User: The target is an SCP2 domain-containing protein from Chloroflexota.

Target sequence: MPPTIKELMTEVIKTAFVPEKAAGVDTVVQFKFTGSQASDWFVVIKDQTCECTEGLHASPRMTMTADSDDYIKIATGEMDATMAFMKGKVKVAGDMGVALSMGKYFKFGKES

Starting minibinder: PLRLYLAAGGFFEFFFDNPEVVEKYERLLELLRDGDDEAARREAEEIREELMEIAERYIEERERRYEEEERQ

Model: All the structures and binding outcomes here are computational predictions rather than measurements.

User: What does F16→Y do in the binder's second helix?

Model: The modelled interface is essentially unchanged. Tyrosine lies against the target's G103 and K104 just as phenylalanine does, and its hydroxyl finds no new partner. Binder Y5 picks up target G109, but the starting design remains the parent.

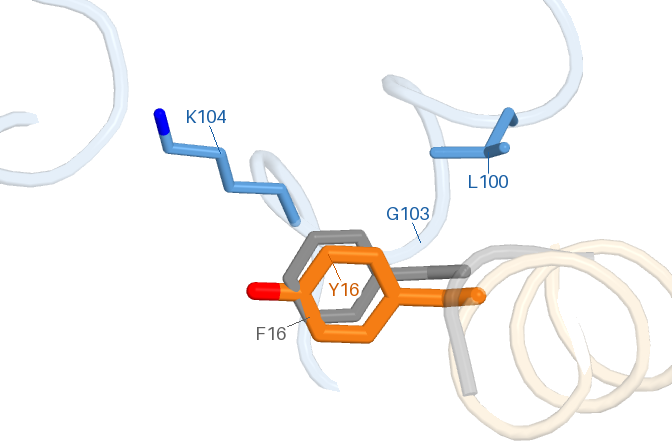
F16→Y beside target L100, G103 and K104, with the old side chain gray, the new one orange and target residues blue. Dashes in these pictures mark polar contacts in a single prediction; the text counts only contacts that most of the models share.

User: What about G10→Y, in the same helix?

Model: The modelled interface deteriorates. G10 only grazes the target's A81, T82 and F108, and with tyrosine there the binder can no longer be placed reliably. A large ring may not fit where the backbone runs so close to the target.

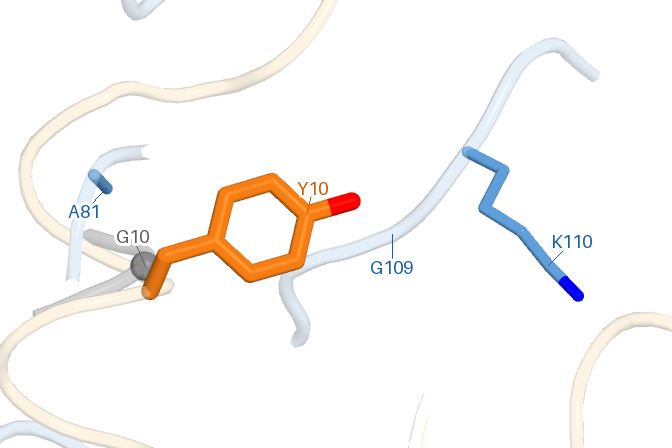
G10→Y with target A81, G109 and K110.

User: And F12→Y?

Model: This makes the modelled interface deteriorate. The parent's F12 sits among the target's M62, A99 and M102, all nonpolar. The variant's position is uncertain, but burying a hydroxyl there without a hydrogen-bond partner would plausibly be costly.

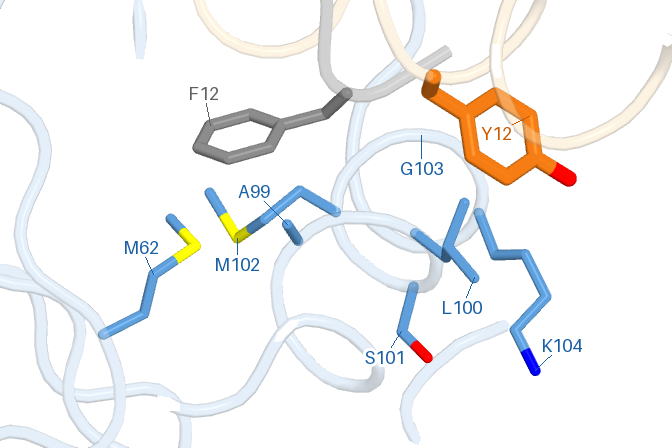
F12→Y near target M62, A99, M102 and G103.

User: How does F12→M fare?

Model: The modelled interface deteriorates, and no dependable binding arrangement emerges. Methionine is hydrophobic too, so that property alone seems insufficient. The hollow between target M62, A99 and M102 probably favors a flat, rigid ring over a flexible chain.

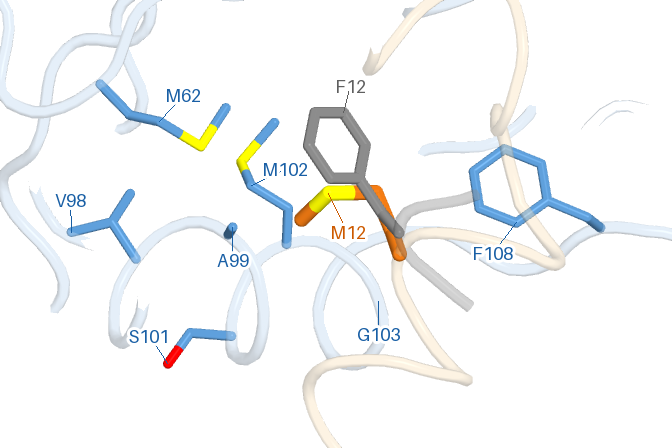
F12→M, overlaid on the parent's pose, near target M62, A99 and M102.

User: What happens with F14→M + R62→S?

Model: Together they cause the modelled interface to deteriorate. In the parent, F14 rests on target T82, while R62 in the fourth helix forms a salt bridge with target D80. The variant gives up both the ring and the charge and has no clear placement. Either loss could be responsible.

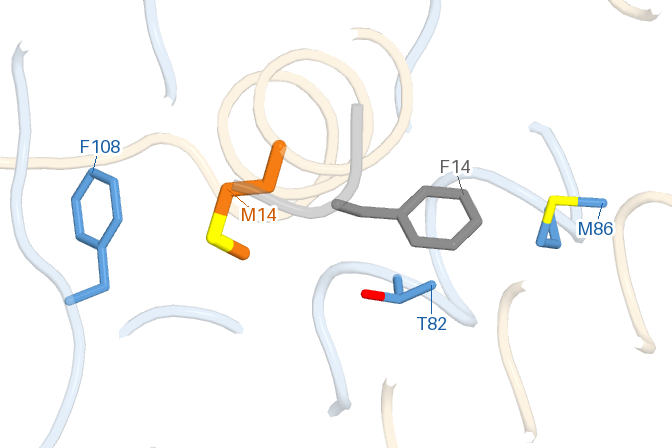
F14→M, overlaid on the parent's pose, with target T82, M86 and F108.

User: What is the effect of Y25→F, in the third helix?

Model: The modelled interface deteriorates. Y25 lies against the target's F85 and M96, contacts that phenylalanine could in principle keep, yet the binder's position becomes uncertain. Only the hydroxyl is removed, which suggests that it has a role the parent's packing does not explain.

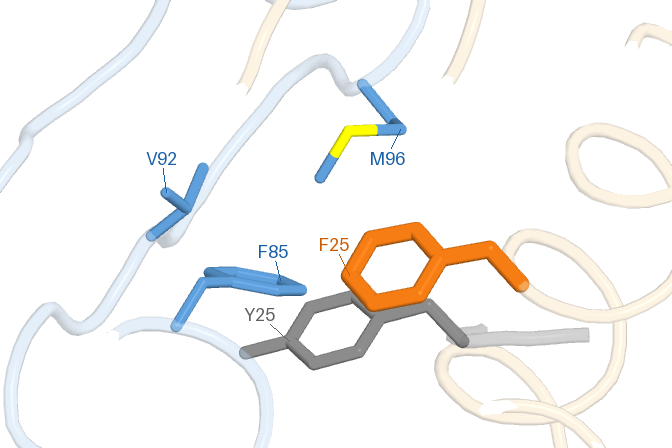
Y25→F with target F85, V92 and M96.

User: How about R3→Q + I59→K?

Model: With this pair the modelled interface deteriorates, leaving no trustworthy pose. R3, in the first helix, has no lasting target contact, whereas I59, in the fourth, meets target D80, T82 and M83. Lysine may suit that partly nonpolar patch poorly, though the two substitutions are not separated.

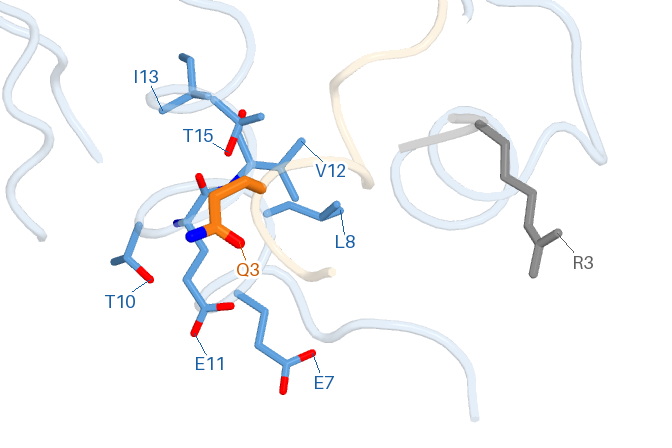
R3→Q, overlaid on the parent's pose, near target E7, E11 and T15.

User: And F12→H + E70→R?

Model: The modelled interface deteriorates. Histidine keeps a ring but brings polar nitrogens to the spot F12 fills beside target M62, A99 and M102. E70, near the binder's end, makes no consistent contact. Histidine is the likelier cause, but the variant's pose is too uncertain to tell.

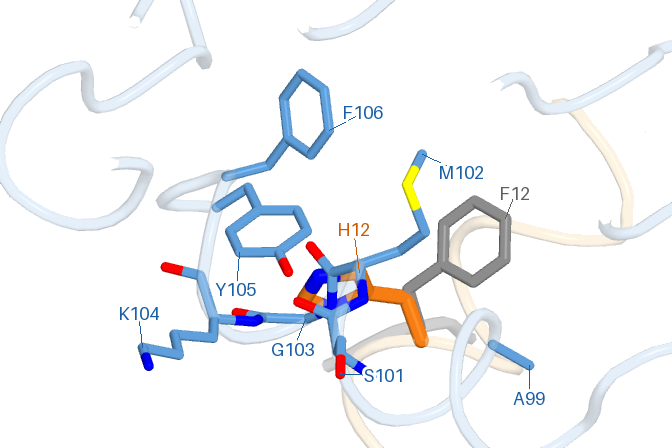
F12→H, overlaid on the parent's pose, near target A99, M102 and G103.

User: What comes of R3→K + F12→D?

Model: Here the modelled interface deteriorates, and the binder has no well-defined position. R3→K conserves the charge of a residue with no regular target partner. F12→D trades a large hydrophobic ring for a short acid, a probable mismatch for the target's methionine-lined hollow.

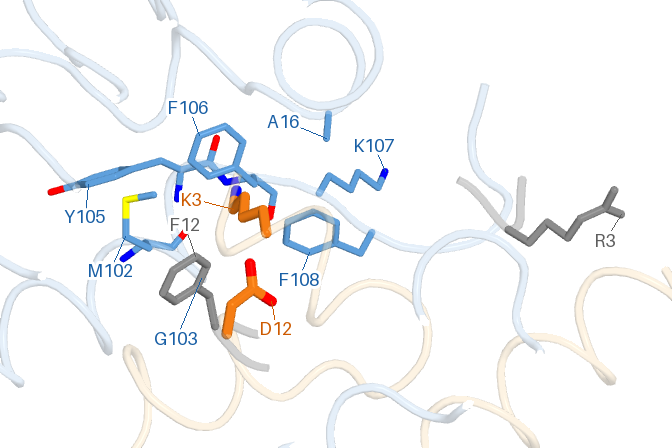
F12→D and R3→K, overlaid on the parent's pose, with target A16, M102, F106 and F108.

User: What does R62→E do?

Model: Reversing this charge makes the modelled interface deteriorate. Arginine pairs with target D80, while glutamate cannot form that salt bridge and may be repelled. The new arrangement is unreliable, but the result fits a preference for positive charge here.

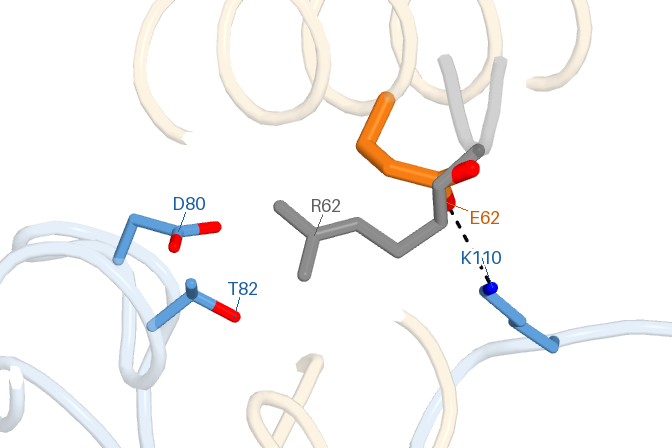
R62→E with target D80, T82 and K110.

User: And I59→V + R71→Q?

Model: The modelled interface holds about level, so the parent stays. Valine, also branched and hydrophobic, keeps isoleucine's contacts with target D80, T82 and M83, and binder E56 now reaches M83 as well. Position 71, at the binder's tail, has no stable target contact with either side chain.

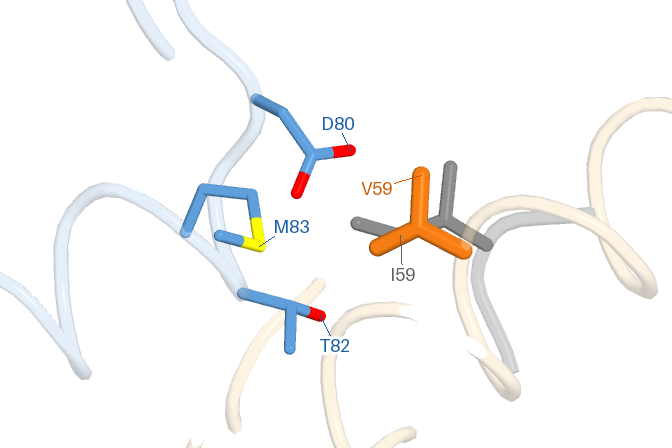
I59→V with target D80, T82 and M83.

User: How does L4→I + Y25→K turn out?

Model: The modelled interface deteriorates, with no convincing placement for the binder. L4 merely brushes target A75, while Y25 covers target F85 and M96. Replacing that aromatic ring with a charged chain seems the more disruptive step, although isoleucine could contribute.

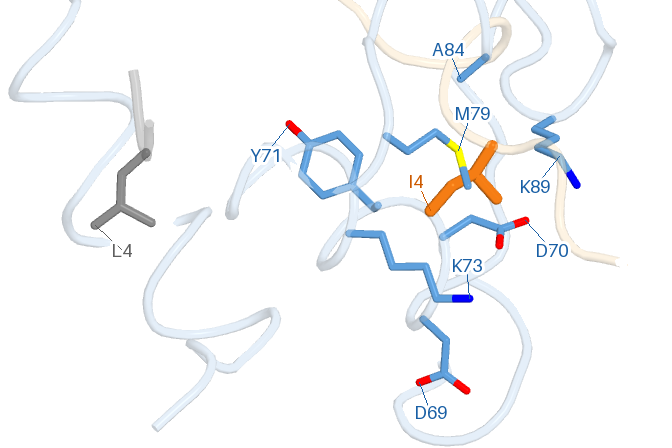
L4→I, overlaid on the parent's pose, near target D70, Y71 and K73.

User: What about G9→D + E26→Y?

Model: This combination makes the modelled interface deteriorate. G9, in the loop before the second helix, lightly touches target F108, and E26 in the third helix leans on target M96. An acid beside F108 could be unfavorable, as could a bulky ring at 26, and the uncertain pose cannot distinguish them.

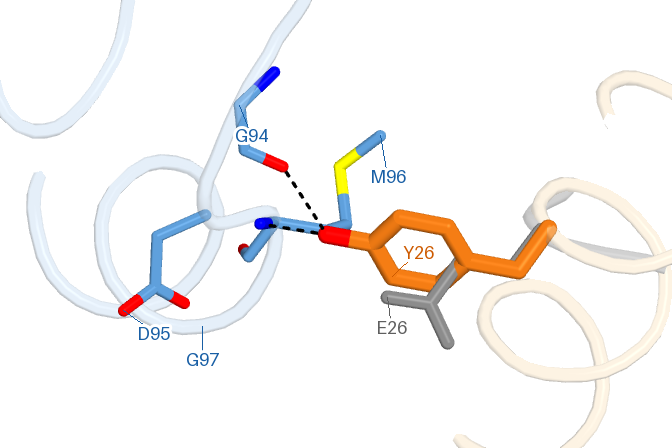
E26→Y with target G94, D95, M96 and G97.

User: And G9→L?

Model: The modelled interface improves, and this variant becomes the parent. Where glycine hardly reaches target F108, leucine nestles against target I13, F106 and F108. It appears to fill a hydrophobic space that glycine leaves empty. Elsewhere, binder L2 gains target T15 and binder F15 gains target V92.

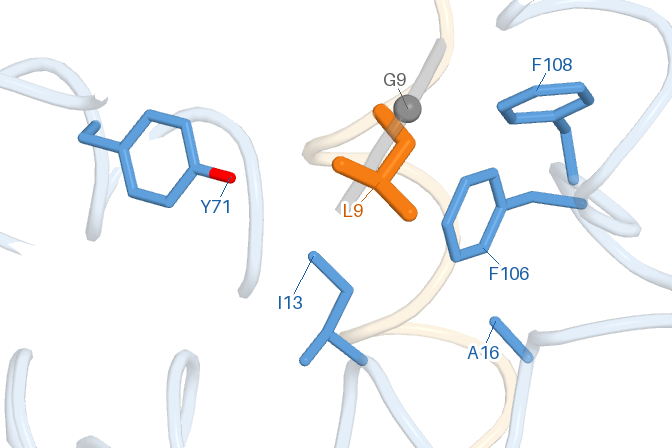
G9→L with target I13, A16, Y71, F106 and F108.

User: On that parent, what does F16→Y + L51→M do?

Model: The modelled interface improves greatly, and both substitutions carry forward into the new parent. Y16 keeps the contacts with target G103 and K104. In the fourth helix, L51 touches target M86, while the longer, more flexible methionine also reaches F85. That reach may explain the gain, since F16→Y alone is neutral in the starting design. However, the parent has changed and L51→M is not tested alone, so the credit belongs to the pair.

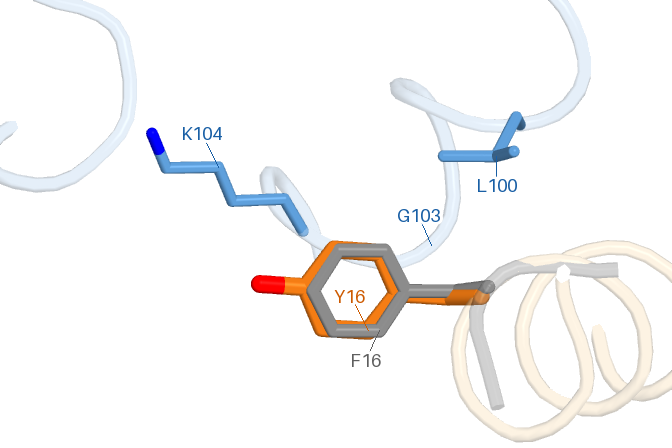
F16→Y beside target L100, G103 and K104.

User: What happens with R3→S + F12→Y?

Model: The modelled interface deteriorates sharply. In this parent, F12 contacts target F31 as well as M62, A99 and M102. Tyrosine keeps the latter group but loses F31, and binder F15 loses target V92. S3 just skims target G109, where R3 has no persistent contact. A hydroxyl that keeps the ring from seating fully would fit both F12→Y results, though serine's share is unknown.

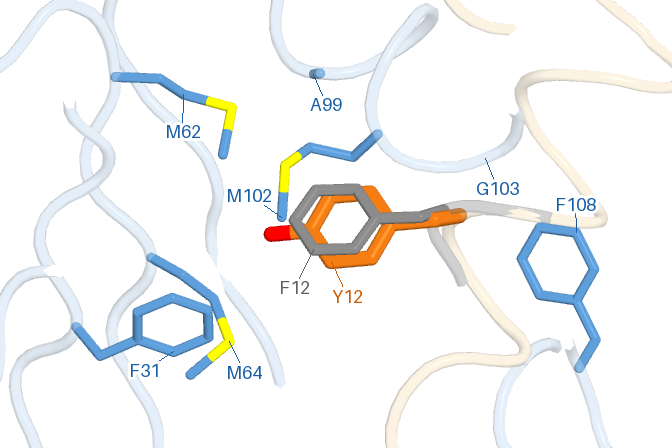
F12→Y with target F31, M62, M64, A99 and M102.

User: How about Y5→M, in the first helix?

Model: There is little change in the modelled interface, and the parent is kept. Y5 touches target P3, L8, V12 and A75, with a backbone-to-backbone hydrogen bond to A75. Methionine retains only V12, while binder A8 gains a backbone hydrogen bond to target Y71. That gain may offset the losses, or the tyrosine's contacts may matter little.

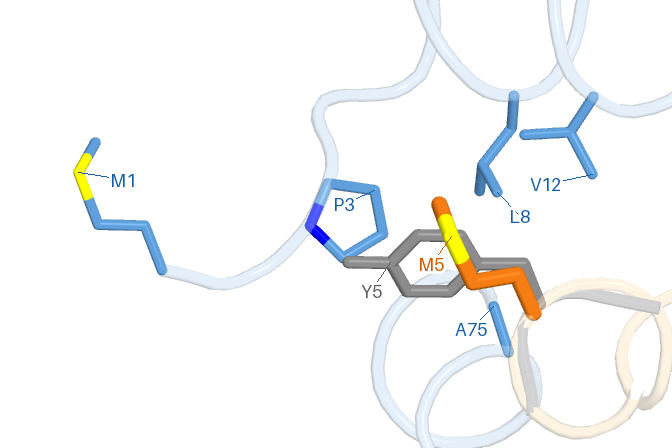
Y5→M with target P3, L8, V12 and A75.

User: And R3→K by itself?

Model: The modelled interface stays much the same, so the substitution is not adopted. Lysine reaches target E111, whereas arginine has no fixed partner. E111 lies at the target's probably mobile tail, where a contact may be worth little.

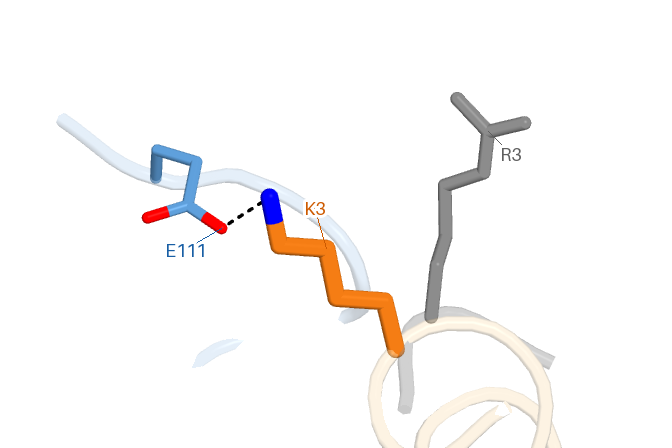
R3→K with target E111.

User: What does L2→P + F11→V do?

Model: The modelled interface improves, and both are kept. Near the binder's start, proline gives up leucine's contact with target T15. In the second helix, F11 touches target M64, V90 and V92, while valine keeps M64 and V90, loses V92 and adds A81 and F85. Binder A7 gains target I74 and binder F12 gains M64, though Y5 loses A75. The smaller side chain may let the helix settle more snugly, but neither substitution is tested separately.

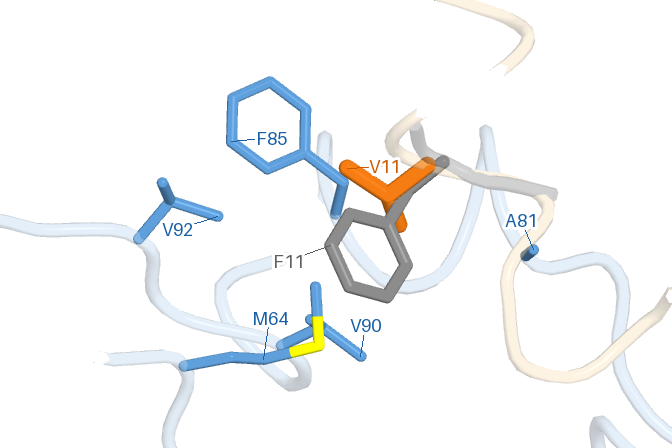
F11→V with target M64, A81, F85, V90 and V92.

User: Which design comes out best overall?

Model: That last variant, which carries L2→P + G9→L + F11→V + F16→Y + L51→M. Its modelled interface is greatly improved over the start and is predicted with confidence.

Final sequence: PPRLYLAALGVFEFFYDNPEVVEKYERLLELLRDGDDEAARREAEEIREEMMEIAERYIEERERRYEEEERQ

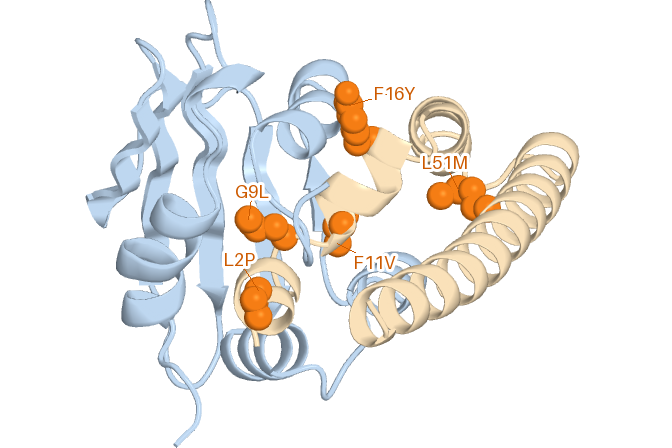
The whole final complex, with the target pale blue, the binder pale orange and side chains that differ from the start as orange spheres.

User: What does this target want from a binder?

Model: The predictions favor well-fitted hydrophobic side chains along the second helix and the loop before it. Binder position 12 prefers phenylalanine, set among target F31, M62, M64, A99 and M102. Leucine at 9 fills the space by target I13 and F106, and valine at 11 fits against target M64, A81, F85 and V90. Aromatic rings at 14, 15 and 16 extend the contact to target T82, F85, M96 and G103.

Around this core, the predictions favor tyrosine at 25. In the final model it covers target F85 and M96 and hydrogen-bonds to the backbone of V92, which may explain why phenylalanine falls short. The fourth helix supplies methionine at 51 against target F85 and M86, a branched hydrophobic residue at 59 by target M83, and arginine at 62 opposite target D80.

The changes to avoid, on these predictions, are a polar or flexible replacement for F12, a bulky ring at 10, loss of the tyrosine at 25 and a negative charge at 62.